# Fitting a nanobody to a bacterial lipoyl-binding domain

The site posed a mixed chemical problem. Methionine, valine, proline and phenylalanine side chains lay across strands and loops, among a serine, a glutamate and exposed backbone groups. Covering nonpolar surface is generally favorable, but polar groups buried along with it lose their water and need new partners.

The target was a bacterial lipoyl-binding domain-containing protein, possibly just one domain of it, and the binder was a nanobody. All structures and binding outcomes here were computed rather than measured.

Target sequence: MRSTLKMPKVGDAVDEVVISEIQASIGAKITEGQTLFTVETDKTQVEVPAPFAGTVIEILIAVGDDVRTGAPTLVLEV

Starting nanobody: QVQLVETGGGLVQPGGSLRLSCTASGFTFSTRVMTWYRQAPGKQRELVAVIASLYDFTNYTDSVRGRFTISRDNTKNMVYLQMNSLKPEDTAVYYCNVQDGDSWGQGTQVTVSS

Predicted complex (target, then binder):
Amino acid sequence: MRSTLKMPKVGDAVDEVVISEIQASIGAKITEGQTLFTVETDKTQVEVPAPFAGTVIEILIAVGDDVRTGAPTLVLEV
Amino acid sequence: QVQLVETGGGLVQPGGSLRLSCTASGFTFSTRVMTWYRQAPGKQRELVAVIASLYDFTNYTDSVRGRFTISRDNTKNMVYLQMNSLKPEDTAVYYCNVQDGDSWGQGTQVTVSS
Repeated sequence: MRSTLKMPKVGDAVDEVVISEIQASIGAKITEGQTLFTVETDKTQVEVPAPFAGTVIEILIAVGDDVRTGAPTLVLEV
Repeated sequence: QVQLVETGGGLVQPGGSLRLSCTASGFTFSTRVMTWYRQAPGKQRELVAVIASLYDFTNYTDSVRGRFTISRDNTKNMVYLQMNSLKPEDTAVYYCNVQDGDSWGQGTQVTVSS
């Protein structure tokens, strides 16, 4: 089962974030709650955790990208 | 200890609907990813649906997408599977679990037959 992780809403007034770090690697096994990537808002950095355990199949973002809430970020396999 | 009790299975005609329920205990339900699996005779158990705890996120295996809906009620420690437009190939014993859990309930039989 493959799942595309969409960028979550990281704050009430935040519609877009910048990717500051990508901790996930293609082929890595990850656990629920493990940090996949870190984003910056105008106020702080937010770590985006894995919604479930799985394997990273594809990374659709790069450090420095502006990414809107709901845009695709990673493809995971459960 | 983890306990999972599945209910709501039965015999139904093709095109019919069933709603499965799962009562979970022995762990902190509201923080765990919950899953539905199914196993037909002579086949390996397959993942059917997943519902996350951290996000508003669900996903389904391709054969059930658009027909099945997973949901949860954290106040009752319950997970559900609404099954619509049932087909004979959906015939199986259905199990709920935490993701990657190794404790299983008895499951609930779903039989789709004309």

Residues were numbered sequentially along each chain, not by an antibody scheme. Each step edited the best design so far, called the parent.

## Step 1: glutamine 99 to arginine

The Arg99 variant showed poorer predicted binding. In the parent, Gln99 of the binder's CDR3 loop lay against target Phe52 and Ala53 and hydrogen-bonded to the latter's backbone. The variant could not be placed reliably on the target, so its contacts offered no explanation.

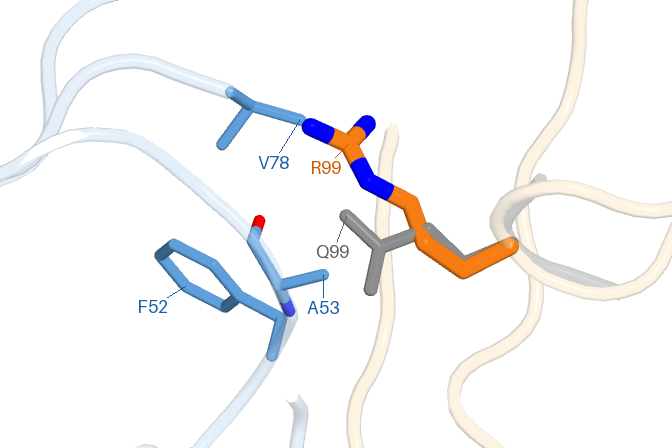
Glutamine 99 (gray) to arginine (orange), overlaid on the parent's pose, with target Phe52, Ala53 and Val78 in blue. Each close-up shows one of several predicted models, with close polar atoms joined by dashes; only those that persist from model to model count as bonds in the text.

## Step 2: asparagine 59 to threonine

With Thr59 in place, the binder was predicted to outbind the parent by a wide margin. This CDR2 position kept its hydrogen bond to target Ser3, gave up target Met1 and a bond to the Arg2 backbone, and reached target Phe52.

Elsewhere, binder Val50, Leu54 and Thr61 gained contact with target Phe52, Glu32 and Met1, respectively, while binder Tyr55 lost target Leu5 and binder Gln99 lost target Phe52. Threonine's hydroxyl and methyl groups may have suited this boundary between polar and nonpolar surface, letting the interface resettle. The variant became the parent.

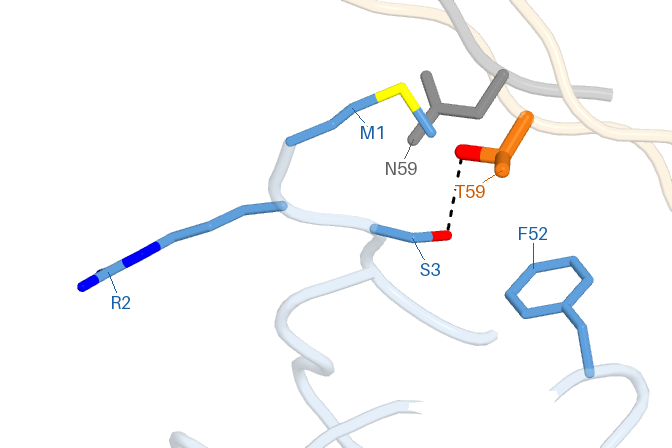
Asparagine 59 to threonine, with target Met1, Arg2, Ser3 and Phe52.

## Step 3: glutamine 99 to leucine

With Leu99 in place, the target was engaged less well in the prediction than by the parent. Leucine reached target Val78, but its side chain could not hydrogen-bond to the target's Ala53 backbone. Binder Leu47 also lost target Val78, and binder Val33 lost target Glu32. The new nonpolar contact apparently did not repay these losses.

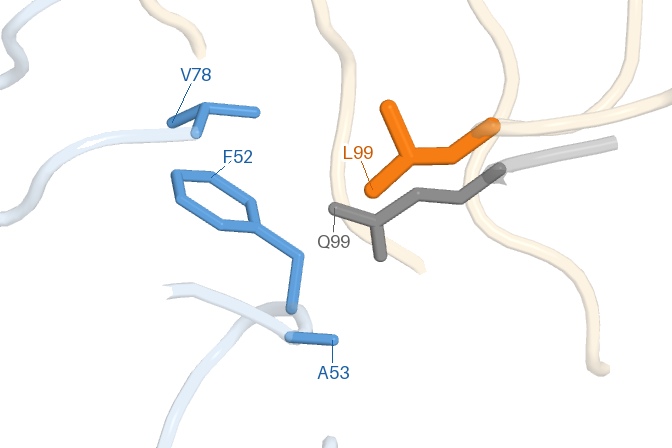
Glutamine 99 to leucine, with target Phe52, Ala53 and Val78.

## Step 4: valine 50 to isoleucine and serine 53 to leucine

This double CDR2 variant showed poorer computed binding. Ile50 retained target Met1 and Phe52 and added Val78. Leu53 only grazed target Glu32, to which serine had hydrogen-bonded, and binder Leu54 shifted from that glutamate to target Pro51. Depriving the carboxylate of a partner was a plausible cost, although this step did not separate the edits.

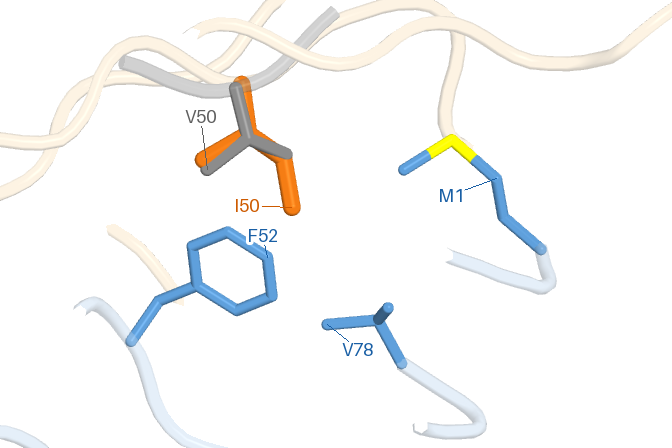
Valine 50 to isoleucine, with target Met1, Phe52 and Val78.

## Step 5: glutamine 99 to tryptophan

With Trp99 in place, the binder was predicted to fall far short of the parent. No trustworthy pose emerged. The bulky indole may have been unable to reproduce glutamine's hydrogen bond to the backbone of target Ala53.

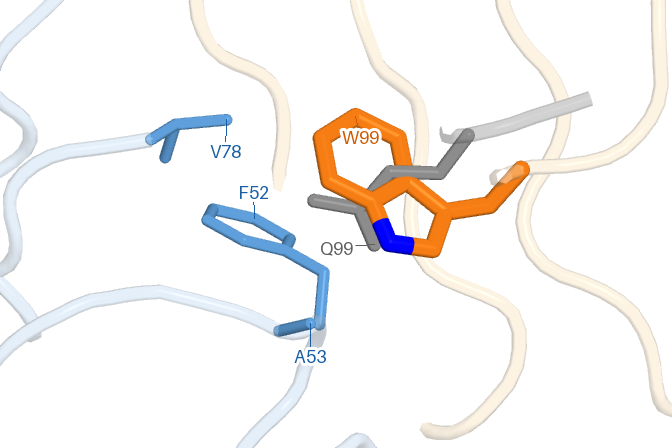
Glutamine 99 to tryptophan, with target Phe52, Ala53 and Val78.

## Step 6: valine 33 to glycine and serine 53 to arginine

With Gly33 and Arg53 in place, modelled engagement of the target was far worse than the parent's. Val33 in CDR1 had rested on target Glu32 and Phe52, whereas glycine offered only a backbone hydrogen bond to the glutamate. Arg53 lost serine's bond and merely brushed target Glu32 and Pro51.

Binder Arg32 gained a salt bridge to target Glu32, and binder Thr59 reached target Met1. However, binder Leu54 left the glutamate, and binder Tyr55 lost its bond to target Pro49 and its contact with Pro51. The gains seemingly could not offset the disrupted fit.

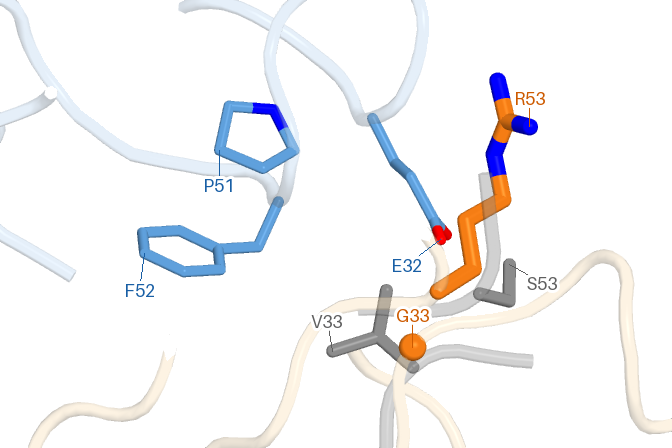
Valine 33 to glycine and serine 53 to arginine, with target Glu32, Pro51 and Phe52.

## Step 7: alanine 52 to threonine and serine 53 to valine

The variant with Thr52 and Val53 showed much poorer predicted binding. In the parent, binder Ala52 sat against target Pro51 and binder Ser53 bonded to target Glu32. Crowding at the proline or loss of the serine hydroxyl could have been responsible, but the pose was too uncertain to tell.

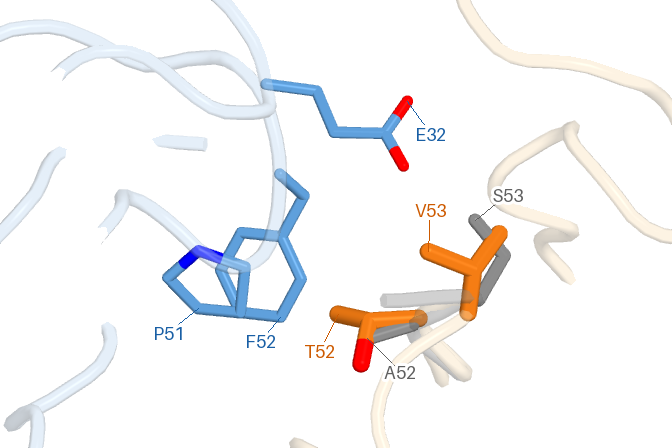
Alanine 52 to threonine and serine 53 to valine, overlaid on the parent's pose, with target Glu32, Pro51 and Phe52.

## Step 8: valine 50 to tyrosine and serine 53 to threonine

With Tyr50 and Thr53 in place, the binder was computed to underperform the parent badly. It had no dependable placement. Tyrosine may have been too large for valine's space against target Met1 and Phe52, though threonine's extra methyl could also have disturbed the bond to target Glu32.

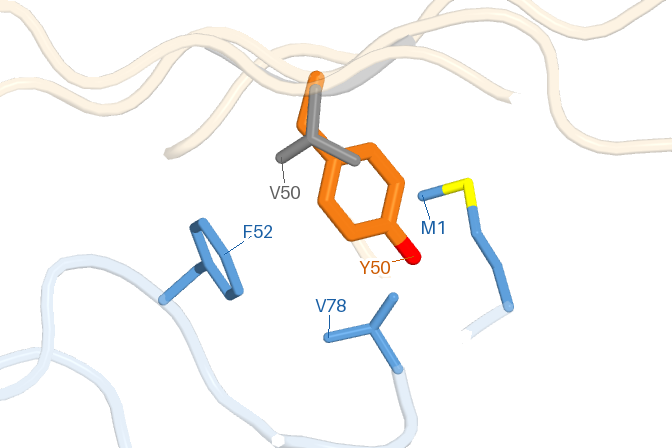
Valine 50 to tyrosine, with target Met1, Phe52 and Val78.

## Step 9: phenylalanine 57 to glycine

With Gly57 in place, the target was predicted to be held less well than by the parent. The phenyl ring in CDR2 had covered target Leu5, Pro51 and Phe52, while glycine scarcely reached the last two. Binder Thr59 gained target Met1, apparently too little to replace that nonpolar cover.

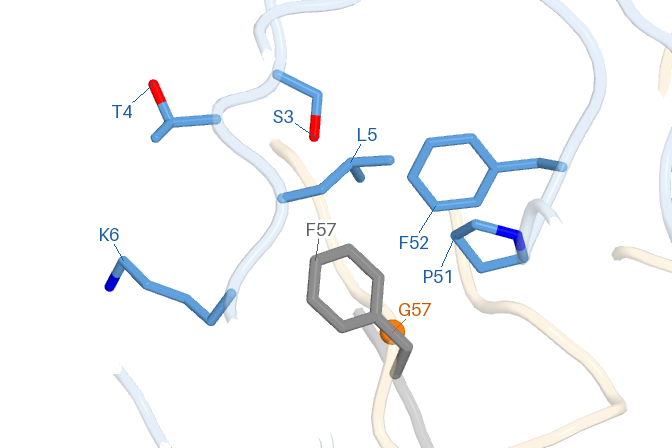
Phenylalanine 57 to glycine, with target Ser3 to Lys6, Pro51 and Phe52.

## Step 10: alanine 52 to glycine

The Gly52 variant showed far poorer modelled binding. The edit removed the methyl group that met target Pro51, and no reliable complex was obtained. Lost packing or a more flexible CDR2 backbone might have been the cause.

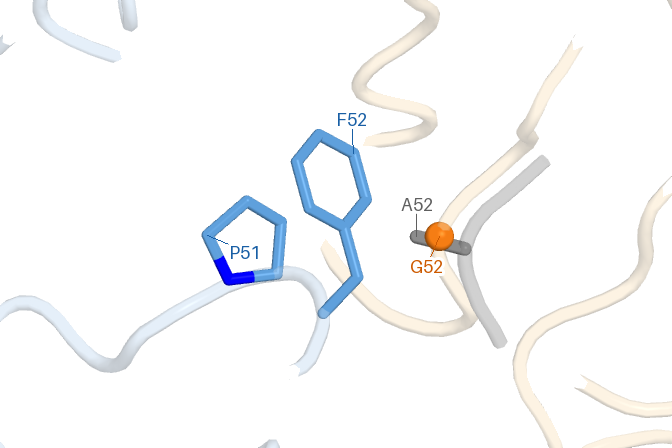
Alanine 52 to glycine, with target Pro51 and Phe52.

## Step 11: alanine 52 to valine

With Val52 in place, the binder was expected to trail far behind the parent. Its pose was again unresolved. Since both shrinking and enlarging this residue fared badly, the space against target Pro51 seemed to be sized for a methyl group.

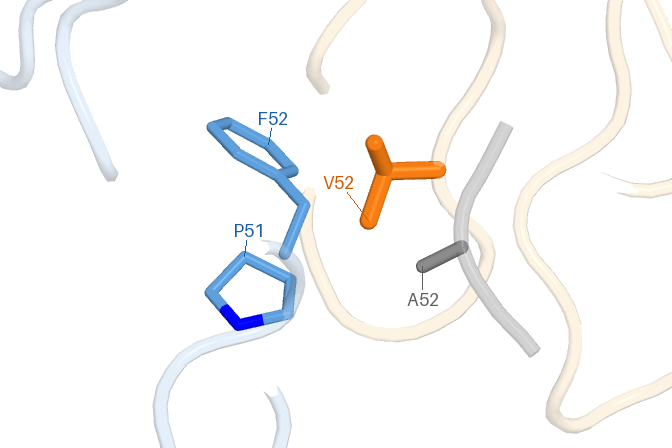
Alanine 52 to valine, with target Pro51 and Phe52.

## Step 12: tyrosine 55 to phenylalanine

With Phe55 in place, computed engagement of the target was worse than the parent's. Tyr55 in CDR2 had lain against target Pro49 and Pro51 and hydrogen-bonded to the Pro49 backbone. Phenylalanine made no lasting contact, and binder Leu54 lost target Glu32. The hydroxyl probably anchored the ring against the prolines.

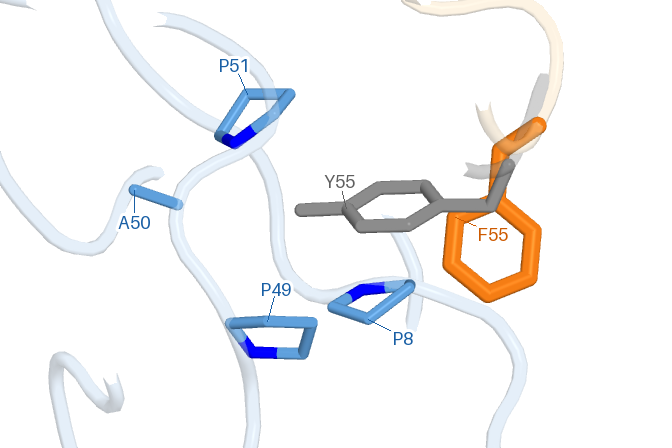
Tyrosine 55 to phenylalanine, with target Pro8, Pro49, Ala50 and Pro51.

## Step 13: threonine 31 to lysine and threonine 59 to aspartate

The variant with Lys31 and Asp59 showed better predicted binding. Position 31 in CDR1 only skimmed target Glu32, before and after. Asp59 gave up target Phe52, kept the hydrogen bond to target Ser3 and added one to the backbone of target Thr4. A carboxylate is well suited to accepting bonds from hydroxyls and backbone amides, but neither edit was tested alone. Both were carried into the new parent.

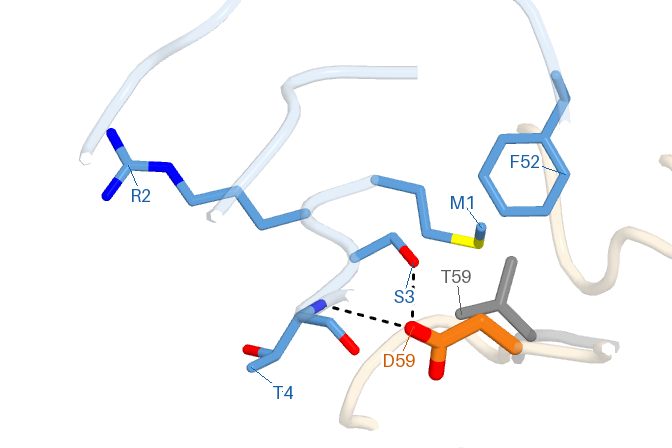
Threonine 59 to aspartate, with target Met1 to Thr4 and Phe52.

## Step 14: leucine 54 to serine

With Ser54 in place, the binder was predicted to underperform the parent. Leucine had leaned on target Glu32, whereas serine found no consistent partner. Neighboring binder Tyr55 also lost its hydrogen bond to target Pro49 and its packing on Pro49 and Pro51, suggesting that leucine helped position this stretch of CDR2.

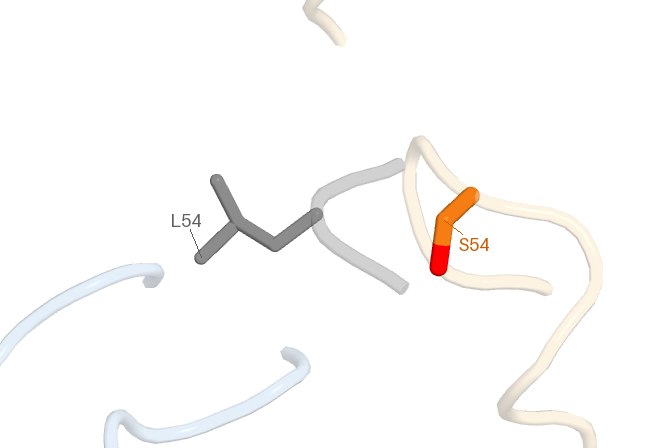
Leucine 54 to serine, with the parent binder overlaid on the variant's pose and no target residue near enough to draw.

## Step 15: glutamine 99 to leucine

With Leu99 placed in the updated parent, the target was again engaged less well in the prediction. Leucine touched target Phe52 and Val78 but forfeited the bond to the target's Ala53 backbone. No contacts were lost elsewhere this time, which strengthened the inference that this bond mattered.

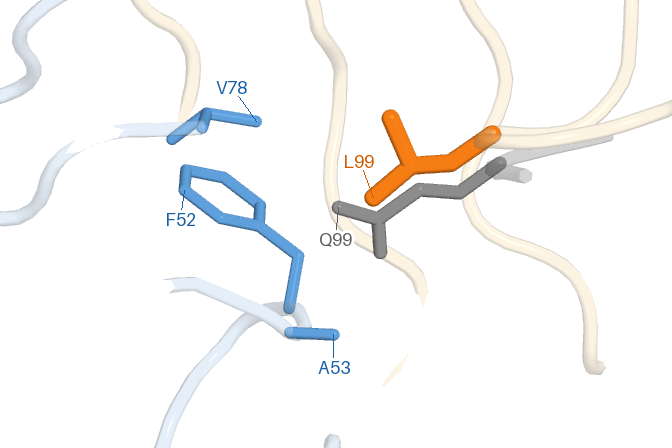
Glutamine 99 to leucine, with target Phe52, Ala53 and Val78.

## Step 16: valine 50 to isoleucine

The Ile50 variant showed better computed binding. Its partners remained target Met1 and Phe52, so the extra carbon presumably filled the same nonpolar space more fully. This pointed to Leu53 as the likely liability in step 4, although the background differed. The variant became the parent.

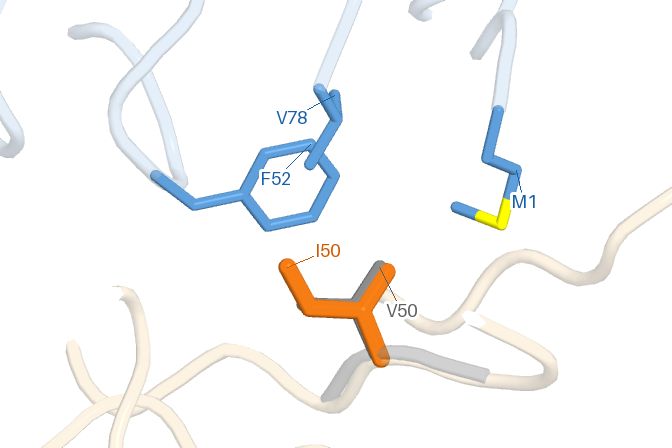
Valine 50 to isoleucine, with target Met1, Phe52 and Val78.

## Step 17: phenylalanine 57 to tyrosine

With Tyr57 in place, the binder was predicted to roughly match the parent. The ring stayed on target Leu5 and Pro51 but exchanged packing against target Lys6 and Phe52 for a hydrogen bond to the Lys6 backbone. Binder Asp59 lost its bond to target Thr4. Gains and losses seemed to cancel, and the parent was retained.

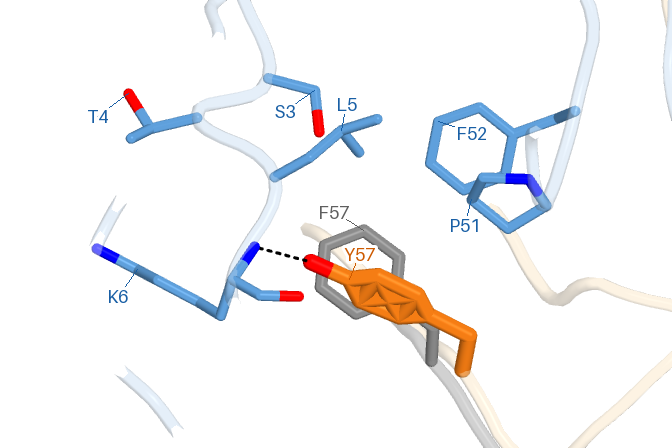
Phenylalanine 57 to tyrosine, with target Ser3 to Lys6, Pro51 and Phe52.

## The final design and what the target favored

The best design came from step 16 and differed from the start by threonine 31 to lysine, valine 50 to isoleucine and asparagine 59 to aspartate. Its predicted binding was far better than the starting nanobody's, and its interface was modelled with confidence.

Final nanobody: QVQLVETGGGLVQPGGSLRLSCTASGFTFSKRVMTWYRQAPGKQRELVAIIASLYDFTDYTDSVRGRFTISRDNTKNMVYLQMNSLKPEDTAVYYCNVQDGDSWGQGTQVTVSS

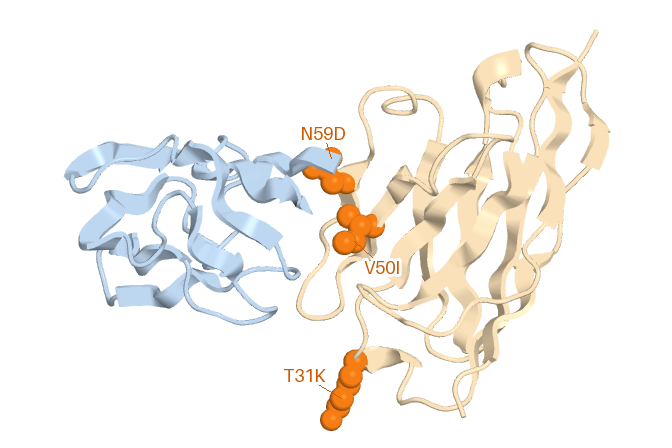
The final complex, with the target in pale blue, the binder in pale orange and side chains that differ from the start as orange spheres.

The predictions favored an interface carried mainly by CDR2. Its nonpolar part called for closely sized side chains: isoleucine at 50 against target Met1 and Phe52, alanine at 52 against target Pro51, and an aromatic ring at 57 over target Leu5 and Pro51. Binder Val33 and the framework residues Leu47 and Thr61 added further packing.

Around these, the predictions favored hydrogen bonds, especially to the target's backbone: binder Tyr55 to target Pro49, binder Gln99 to target Ala53, and a short polar residue at 59 to target Ser3, with aspartate also reaching Thr4. Binder Ser53 and Leu54 were best kept beside target Glu32, although the serine was never edited alone. The predictions argued against resizing binder Ala52, replacing Gln99 with arginine, leucine or tryptophan, removing the Tyr55 hydroxyl, or stripping nonpolar bulk from positions 54 and 57.